Interviewer: The target is an RpiR family transcriptional regulator from Klebsiella pneumoniae, with this sequence: KGMTEKEVIEEIYKYIPYEECRKMAEVINNSRSVIILSNSFLFNIANVMRESISSSNRKVYLVERSNNELIKTILRKVDCVFILTLTGQWINSCQYINNVSEKSQLCLISGSVPAILKNKPIHTIELNNYPQMLYANYFSHKYLESIVFNIVQSVI

The starting design is this minibinder: MLKDISVKYKISDGKGKKHYLIVTKEDAKELFKDLAKDIKGNINEENYLFLKSFYEEIQKLEDNVDEELEKILEELKKKL

Backbone model:
């Protein structure tokens, strides 16, 4: 530790995955309905995303990850499933993931791609591909916020 | 521009756990109806109590009872 705020931001921006962000923005731009799945820890970041991508032409459902029946119902209604998580471990126990439609685009920001999703066509940002300090507690919110910001700034 | 007010709904399941949903008021009502339709064939106490809690959260922000949603809830209770 011991990094100034300036040094933290500078380090984060060395590792923003701009092309992956652009691809996710393109998916969202082509979507009329999006579910954002988040745990409680990241819910505020997810809500900024929801607010930024909501429009008269795009319905956005922000849902905390734990309610299987509600999420199953929403999954049948959406063009895009966007999962925001740090490690992704909780996804492996989520039975509703099996209900993702073949017609829905899947975007994942996660430490790694959970095993349950490895055989699905997905757009990913794998945080484990980047220096570990970026997703440790001190940096993780700022890094994820910066990634989300770079996605949503290209969403119409 | 953004045109609809979004609400954070805090829905209790039958085991007391809280579930959060943020959508517009209009979409919440539509989602309630879709969820009710989805659980109708497999109604049980847990999913009924979840739907009831969702109804109560929707109604907190409304001046008048939504008779359509209330009727749906009553019909599902009879199947319980």

Designer: All structures and changes in binding discussed here are computed, not measured.

Interviewer: In the first round, is binding predicted to be impaired by S6T/K17L/L21A?

Designer: Yes, severely. In the starting design, binder Ser6 hydrogen-bonds to target Arg50, binder Lys17 grazes target Ser66, and binder Leu21 rests against target Leu70. The variant has no reliable placement on the target. Alanine probably gives up useful hydrophobic contact, though the other mutations may contribute.

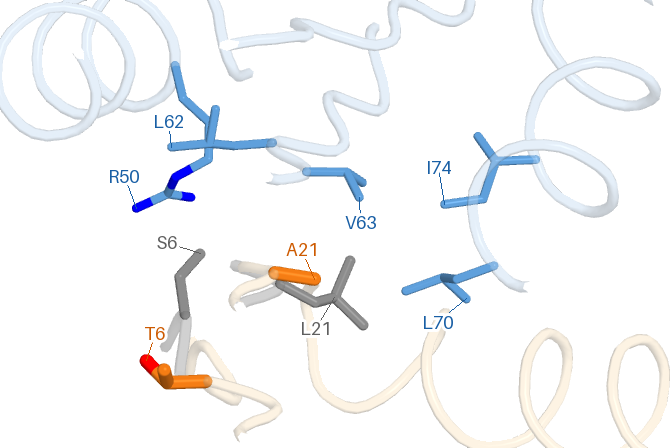
L21A and S6T near target Arg50, Val63 and Leu70, with old side chains in gray, new ones in orange and target residues in blue. Only one of the repeated predictions is pictured each time, with dashes for its possible hydrogen bonds; the description keeps to bonds found in a majority of the models.

Interviewer: Would D27V/L31M/L35M be preferred over the working design?

Designer: No, the working design, still the starting one, is predicted to bind far better. Its Asp27 forms a salt bridge with target Lys59, while its Leu31 and Leu35 flank target Leu70. Valine cannot make that bridge, and flexible methionines may fit less snugly, but the variant's pose is too uncertain to tell.

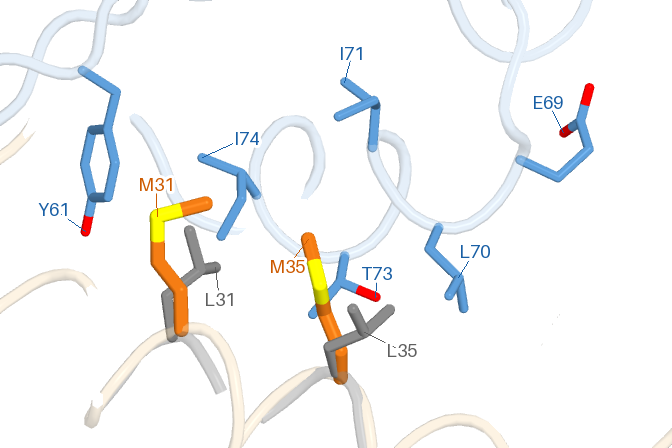
L31M and L35M beside target Glu69, Leu70 and Ile74.

Interviewer: Is L2F/I22A/D27N predicted to strengthen or weaken binding?

Designer: To weaken it. Binder Ile22 lies against target Phe43, Arg50 and Leu62. Alanine keeps the backbone hydrogen bond and contact with Leu62 but no longer reaches the other two. Binder Asn27 still touches target Lys59, without the salt bridge, and binder position 2 makes no lasting contact either way.

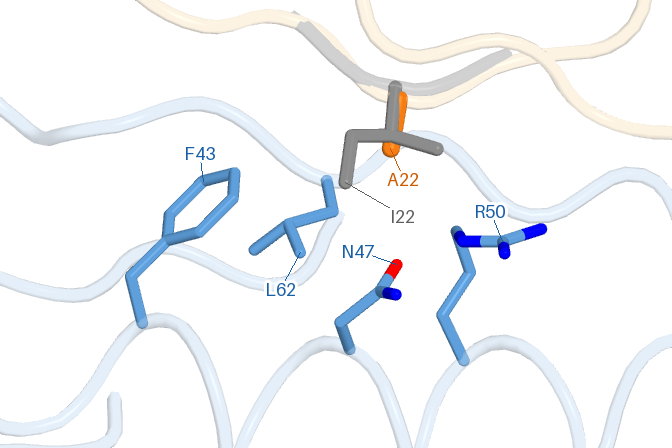
I22A with target Phe43, Arg50 and Leu62.

Interviewer: Would V23T/L35Y/F50Y hurt the binder's grip?

Designer: No, it is predicted to improve it, and this becomes the working design. Binder Thr23 keeps valine's contact with target Tyr61 and adds a hydrogen bond to the backbone of target Val60. Binder Tyr35 covers target Glu69 and Leu70 as leucine did, and binder Tyr50 stays on Leu70 while leaving target Asn67. Elsewhere, binder Lys3 gains a hydrogen bond to the backbone of target Glu51, and binder Asp27 loses its salt bridge. Threonine plausibly suits this strand by adding a hydroxyl to valine's shape, but the credit belongs to the set.

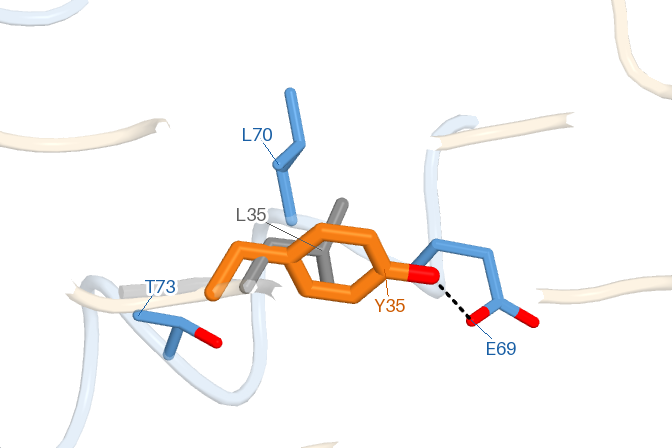
L35Y beside target Glu69, Leu70 and Thr73.

Interviewer: How would you characterise the effect of K3Q/I22H/F54W?

Designer: Very unfavourable: predicted binding suffers badly, with no dependable pose. Binder Lys3 had that new hydrogen bond, Ile22 its place by target Phe43 and Leu62, and binder Phe54 a contact with target Leu70. A polar histidine ring or a bulkier tryptophan could disturb those hydrophobic fits.

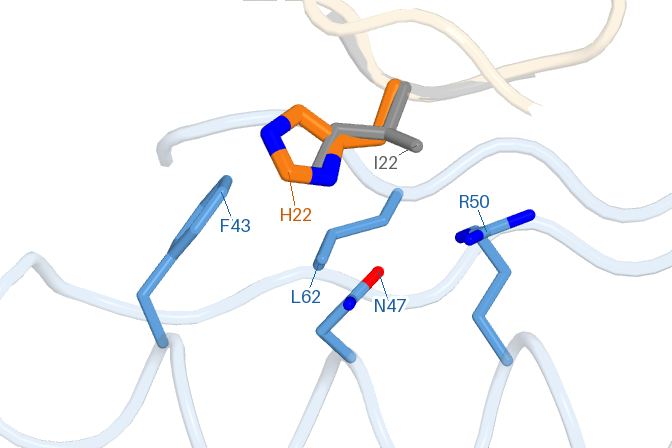
I22H among target Phe43, Asn47, Arg50 and Leu62.

Interviewer: Gain, loss or no change from I22L/D27R/L31T?

Designer: A large predicted loss, and no convincing complex. Binder Leu31 nestles among target Tyr61, Leu70, Thr73 and Ile74, where threonine would be shorter and more polar. Arginine at binder position 27 would bring positive charge beside target Lys59. Either may matter, as may the altered branching at binder position 22.

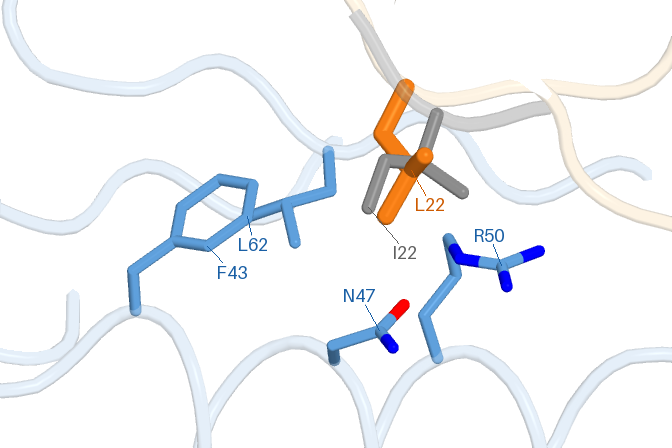
I22L with target Phe43, Arg50 and Leu62.

Interviewer: Does H19N/T23Y/Y50H impair binding?

Designer: Yes, heavily, according to the prediction. Binder His19 touches target Ser66, binder Thr23 bonds to the backbone of target Val60, and binder Tyr50 contacts target Leu70. Tyrosine is probably too long to reproduce threonine's bond, but with no trustworthy pose that remains a guess.

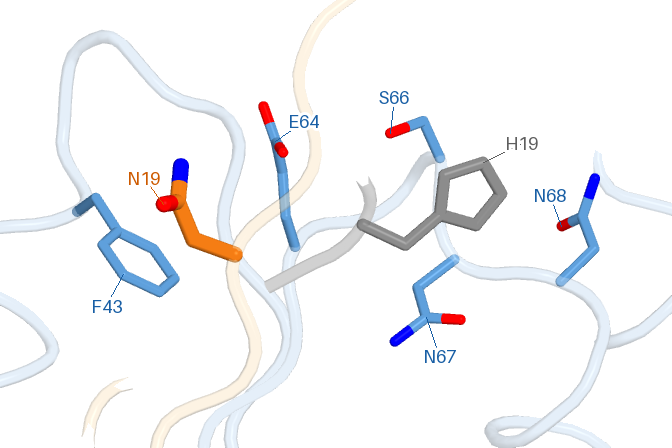
H19N near target Ser66 and Asn67, with the variant laid onto the earlier design's pose.

Interviewer: Would L31F/Y50R/F54R engage the target better than the working design?

Designer: No, the working design is far ahead in predicted binding. Binder Leu31, Tyr50 and Phe54 all meet target Leu70, and the variant finds no secure position. I suspect that surrounding a leucine with charged arginines and a bulkier ring spoils the hydrophobic cluster.

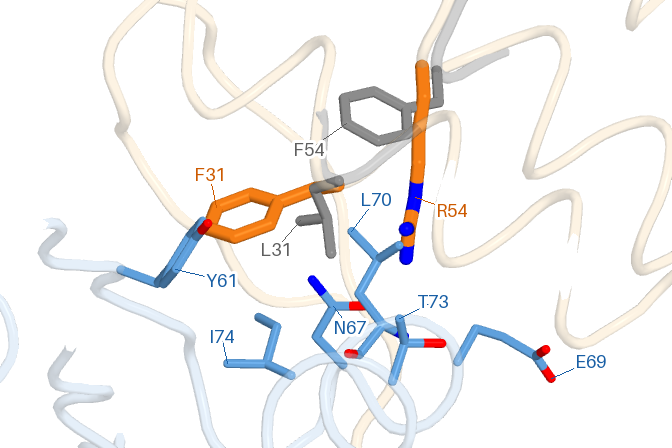
L31F and F54R near target Tyr61, Leu70 and Ile74, with the variant laid onto the earlier design's pose.

Interviewer: Should K8M/Y20F/I22L strengthen or weaken binding?

Designer: It is predicted to weaken it. Binder position 8 only brushes target Phe43, before and after. Binder Phe20 keeps tyrosine's contact with Phe43 and its backbone pairing with target Glu64. Binder Leu22 retains isoleucine's partners and adds target Asn47, so the contacts don't explain the decline.

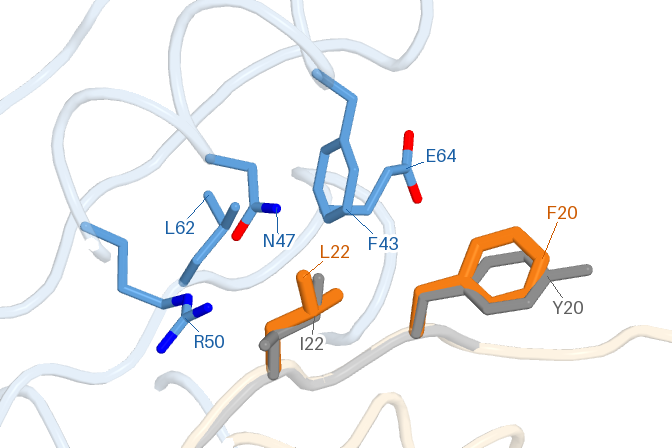
I22L and Y20F with target Phe43, Asn47, Leu62 and Glu64.

Interviewer: Would I22Q/E30A/Y35L loosen the grip?

Designer: Yes, modelled binding is weaker. Binder Gln22 keeps isoleucine's contacts and reaches target Asn47, while binder Leu35 still covers target Glu69 and Leu70. However, binder Ala30 gives up glutamate's salt bridge to target Lys59, and binder Thr23 loses target Val60 and Tyr61. Those losses may outweigh the new hydrogen bonds to target Ser66 and Asn67 at the strand's other end.

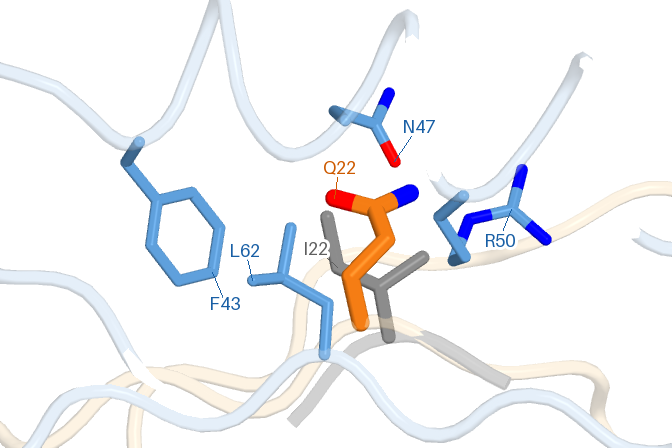
I22Q among target Phe43, Asn47, Arg50 and Leu62.

Interviewer: What is the effect of I5E/Y20K/E46D?

Designer: Favourable: predicted binding improves, and this becomes the working design. Binder Lys20 preserves tyrosine's contact with target Phe43 and backbone pairing with target Glu64, and now also leans on Glu64. Lysine may suit the spot because its hydrocarbon stem can lie against a ring while its positive charge complements a nearby acid.

Binder positions 5 and 46 make no lasting target contact, before or after. Binder Asp4, however, gains a salt bridge to target Arg50, despite settling near the like-charged target Glu51, and binder Lys3 loses its hydrogen bond. Any of the three mutations could contribute.

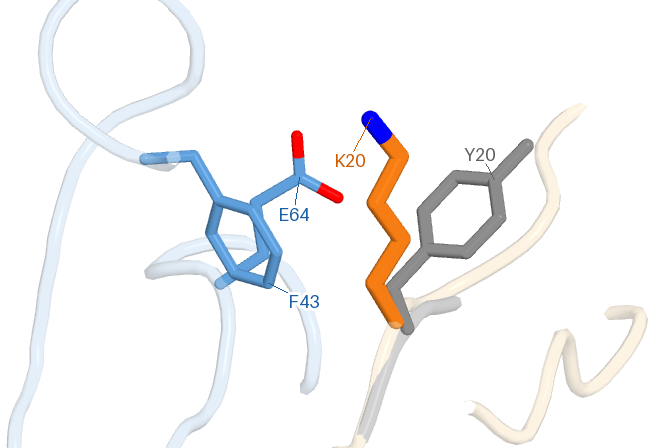
Y20K beside target Phe43 and Glu64.

Interviewer: Is H19Y/L31Y/Y50L a gain, a loss or no change?

Designer: A steep predicted loss, leaving the pose unresolved. In this working design, binder His19 hydrogen-bonds to the backbone of target Ser66, and binder Tyr50 to target Asn67. Leucine cannot make the latter bond, and tyrosine may fit poorly where binder Leu31 meets target Leu70 and Ile74.

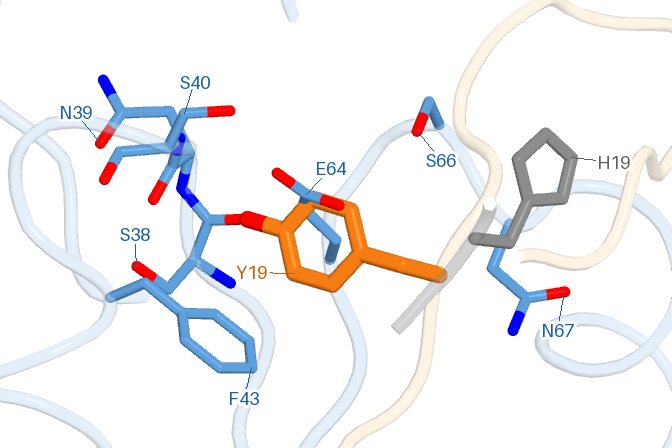
H19Y near target Phe43, Ser66 and Asn67, with the variant laid onto the earlier design's pose.

Interviewer: Is binding impaired by I11L/L31A/Y50D?

Designer: Yes, greatly, in the prediction. Binder Ala31 only skims target Tyr61, Leu70 and Ile74, where leucine sat firmly. Binder Asp50 loses tyrosine's hold on target Asn67 and Leu70 and brings negative charge near target Glu69. The salt bridge from binder Asp4 also goes. Binder Leu11 reaches target Asn68 and Leu70 more fully than isoleucine did, apparently too little to compensate.

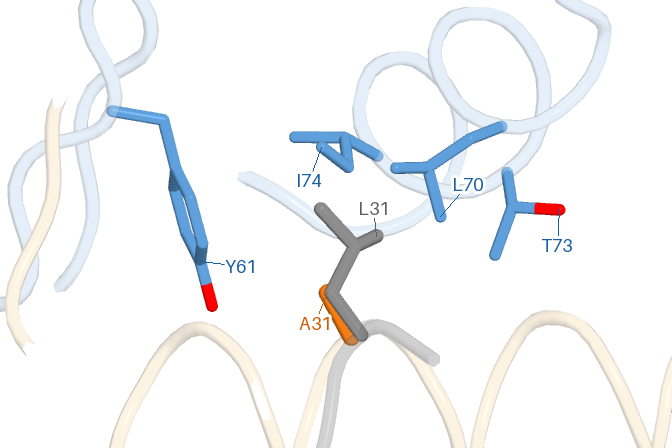
L31A facing target Tyr61, Leu70, Thr73 and Ile74.

Interviewer: Would you prefer I22E/T23Q/F54L to the working design?

Designer: No, it is expected to bind much worse, and its placement is doubtful. Glutamate would put a charge where binder Ile22 meets target Phe43 and Leu62, even if target Arg50 offers a partner. Binder Gln23 may overshoot threonine's bond to target Val60, and binder Leu54 removes a ring from beside target Leu70.

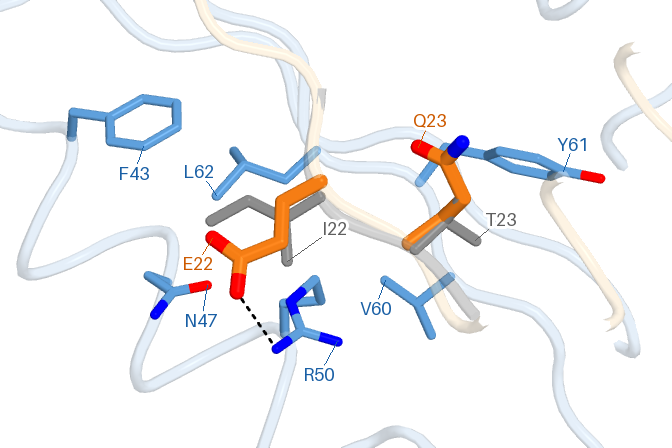
I22E and T23Q with target Phe43, Arg50, Val60, Tyr61 and Leu62.

Interviewer: Does L21E/I22V/Y50E strengthen or weaken binding?

Designer: It is predicted to weaken it sharply, with no credible pose. Binder Leu21 now rests on target Val63, and binder Tyr50 on target Glu69 and Leu70. Glutamates seem poorly matched to those hydrophobic and acidic neighbours, while valine shortens the reach of binder position 22.

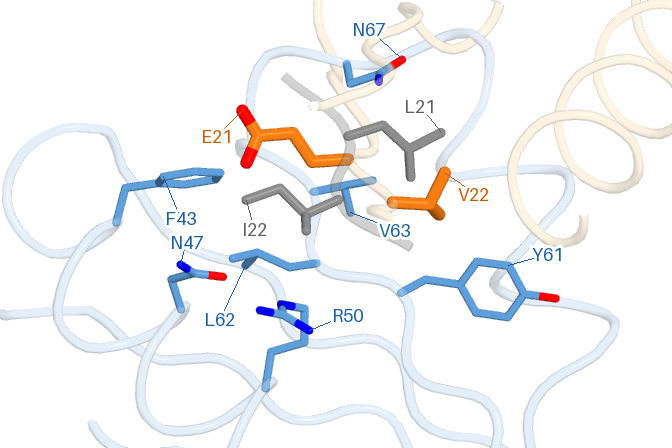
I22V and L21E near target Phe43, Leu62 and Val63, with the variant laid onto the earlier design's pose.

Interviewer: Would L21D/E30K/D34V hurt the grip?

Designer: Yes, predicted binding falls drastically, and no arrangement is convincing. Binder Glu30 forms salt bridges with target Lys59 and Lys77, and binder Asp34 with Lys77. These mutations reverse one charge, remove the other and put an acid in place of binder Leu21, any of which could be costly.

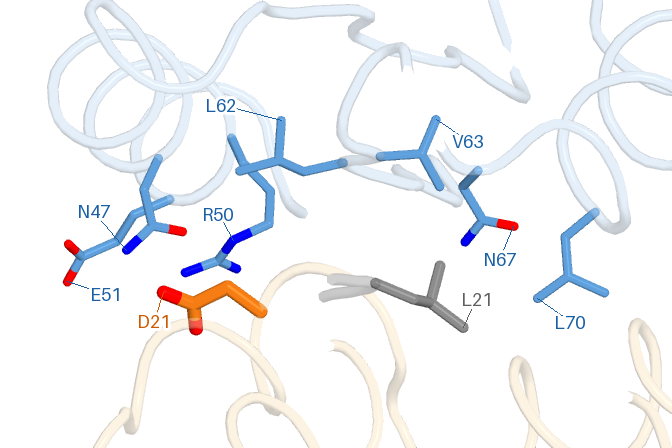
L21D near target Leu62, Val63 and Leu70, with the variant laid onto the earlier design's pose.

Interviewer: How would you characterise V7S/K20Y/Y50F?

Designer: Unfavourable: computed binding suffers. Binder Tyr20 keeps target Phe43 and the backbone pairing but loses lysine's snug contact with target Glu64. Binder Phe50 stays on target Leu70, moves from Glu69 toward Asn68, and lacks the hydroxyl that bonded to Asn67. Binder position 7 has no lasting contact in either form. This supports the binder's Lys20 and Tyr50 without separating them.

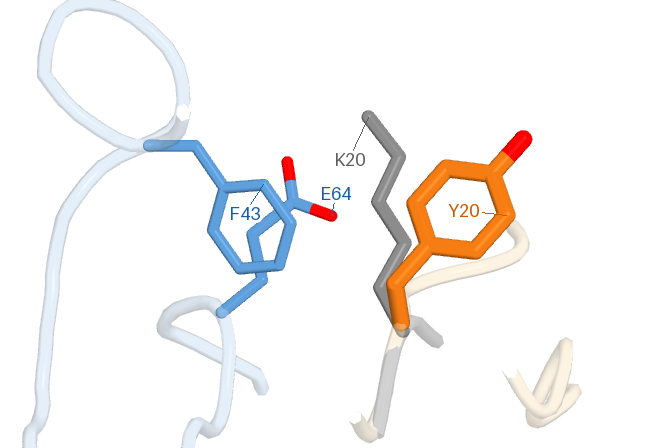
K20Y beside target Phe43 and Glu64.

Interviewer: Gain, loss or no change from L31Y/Y50F/F54M?

Designer: A large predicted loss, without a reliable pose. All three binder positions contact target Leu70 in the working design. Changing their shapes together, while dropping the hydroxyl that bonds to target Asn67, probably disrupts a close fit.

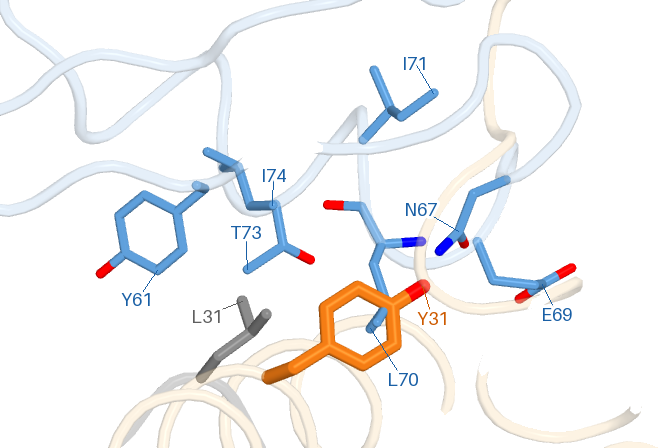
L31Y near target Tyr61, Leu70 and Ile74, with the variant laid onto the earlier design's pose.

Interviewer: Is binding impaired by K20P/I22V/T23Y?

Designer: Yes, predicted binding is much poorer, and the binder shifts. Its Pro20 moves to target Asn68, Leu70 and Ile74, its Val22 to target Tyr61, and its Tyr23 to target Ser54. The backbone hydrogen bonds to target Val60, Leu62 and Glu64 disappear. Proline has no amide hydrogen to donate, so it may well help undo the strand pairing.

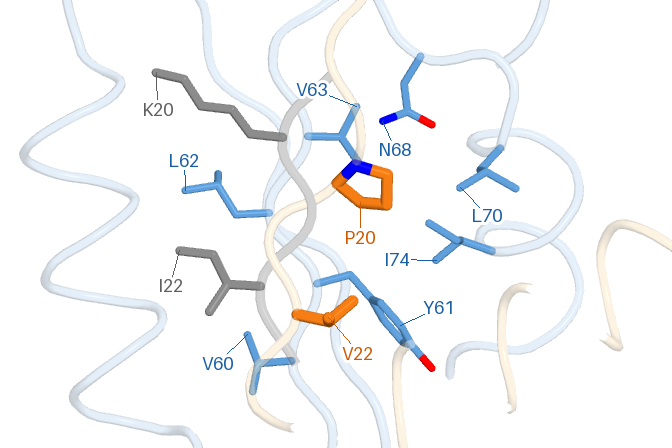
K20P and I22V with target Tyr61, Asn68, Leu70 and Ile74, with the old binder laid onto the new pose.

Interviewer: Which design is best overall?

Designer: The one combining V23T/L35Y/F50Y with I5E/Y20K/E46D. It is predicted to bind far better than the start, with a confidently modelled interface. Its sequence is: MLKDESVKYKISDGKGKKHKLITTKEDAKELFKDYAKDIKGNINEDNYLYLKSFYEEIQKLEDNVDEELEKILEELKKKL

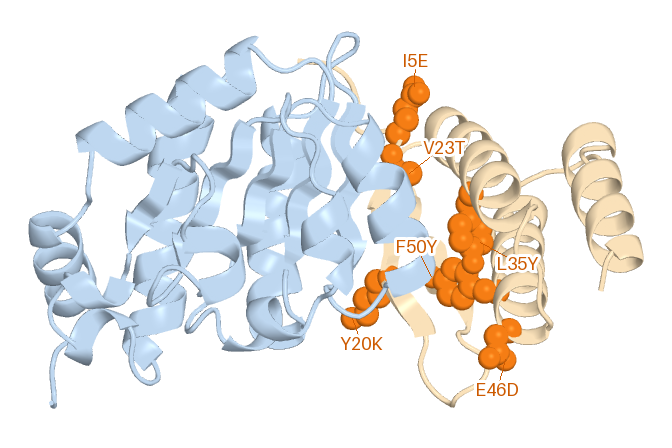
The whole final complex, with the target in pale blue, the binder in pale orange and side chains that differ from the start as orange spheres.

Interviewer: What does this target want from a binder?

Designer: The predictions favor a strand paired with the target's own, through backbone hydrogen bonds from binder positions 20 and 22 to target Glu64 and Leu62. Along that binder strand, they favor lysine at 20, leucine at 21 against target Val63, isoleucine at 22 by target Phe43, and a small hydroxyl-bearing threonine at 23 for target Val60.

They also favor a hydrophobic cluster around target Leu70, built from binder Leu31, Tyr35, Tyr50 and Phe54, with the tyrosines hydrogen-bonding to target Glu69 and Asn67. Around it, acids meet the target's positive charges: binder Asp4 with target Arg50, binder Glu30 with target Lys59 and Lys77, binder Asp34 with Lys77, and binder Asp38 with target Arg76.

Every variant replacing binder Leu21, Ile22 or Leu31 fares worse, even with similar side chains. Since mutations always come in groups, the individual lessons are inferences, but the predictions favor keeping those residues and avoiding proline in the paired strand, charges in the hydrophobic cluster and loss of the acids facing the target's lysines.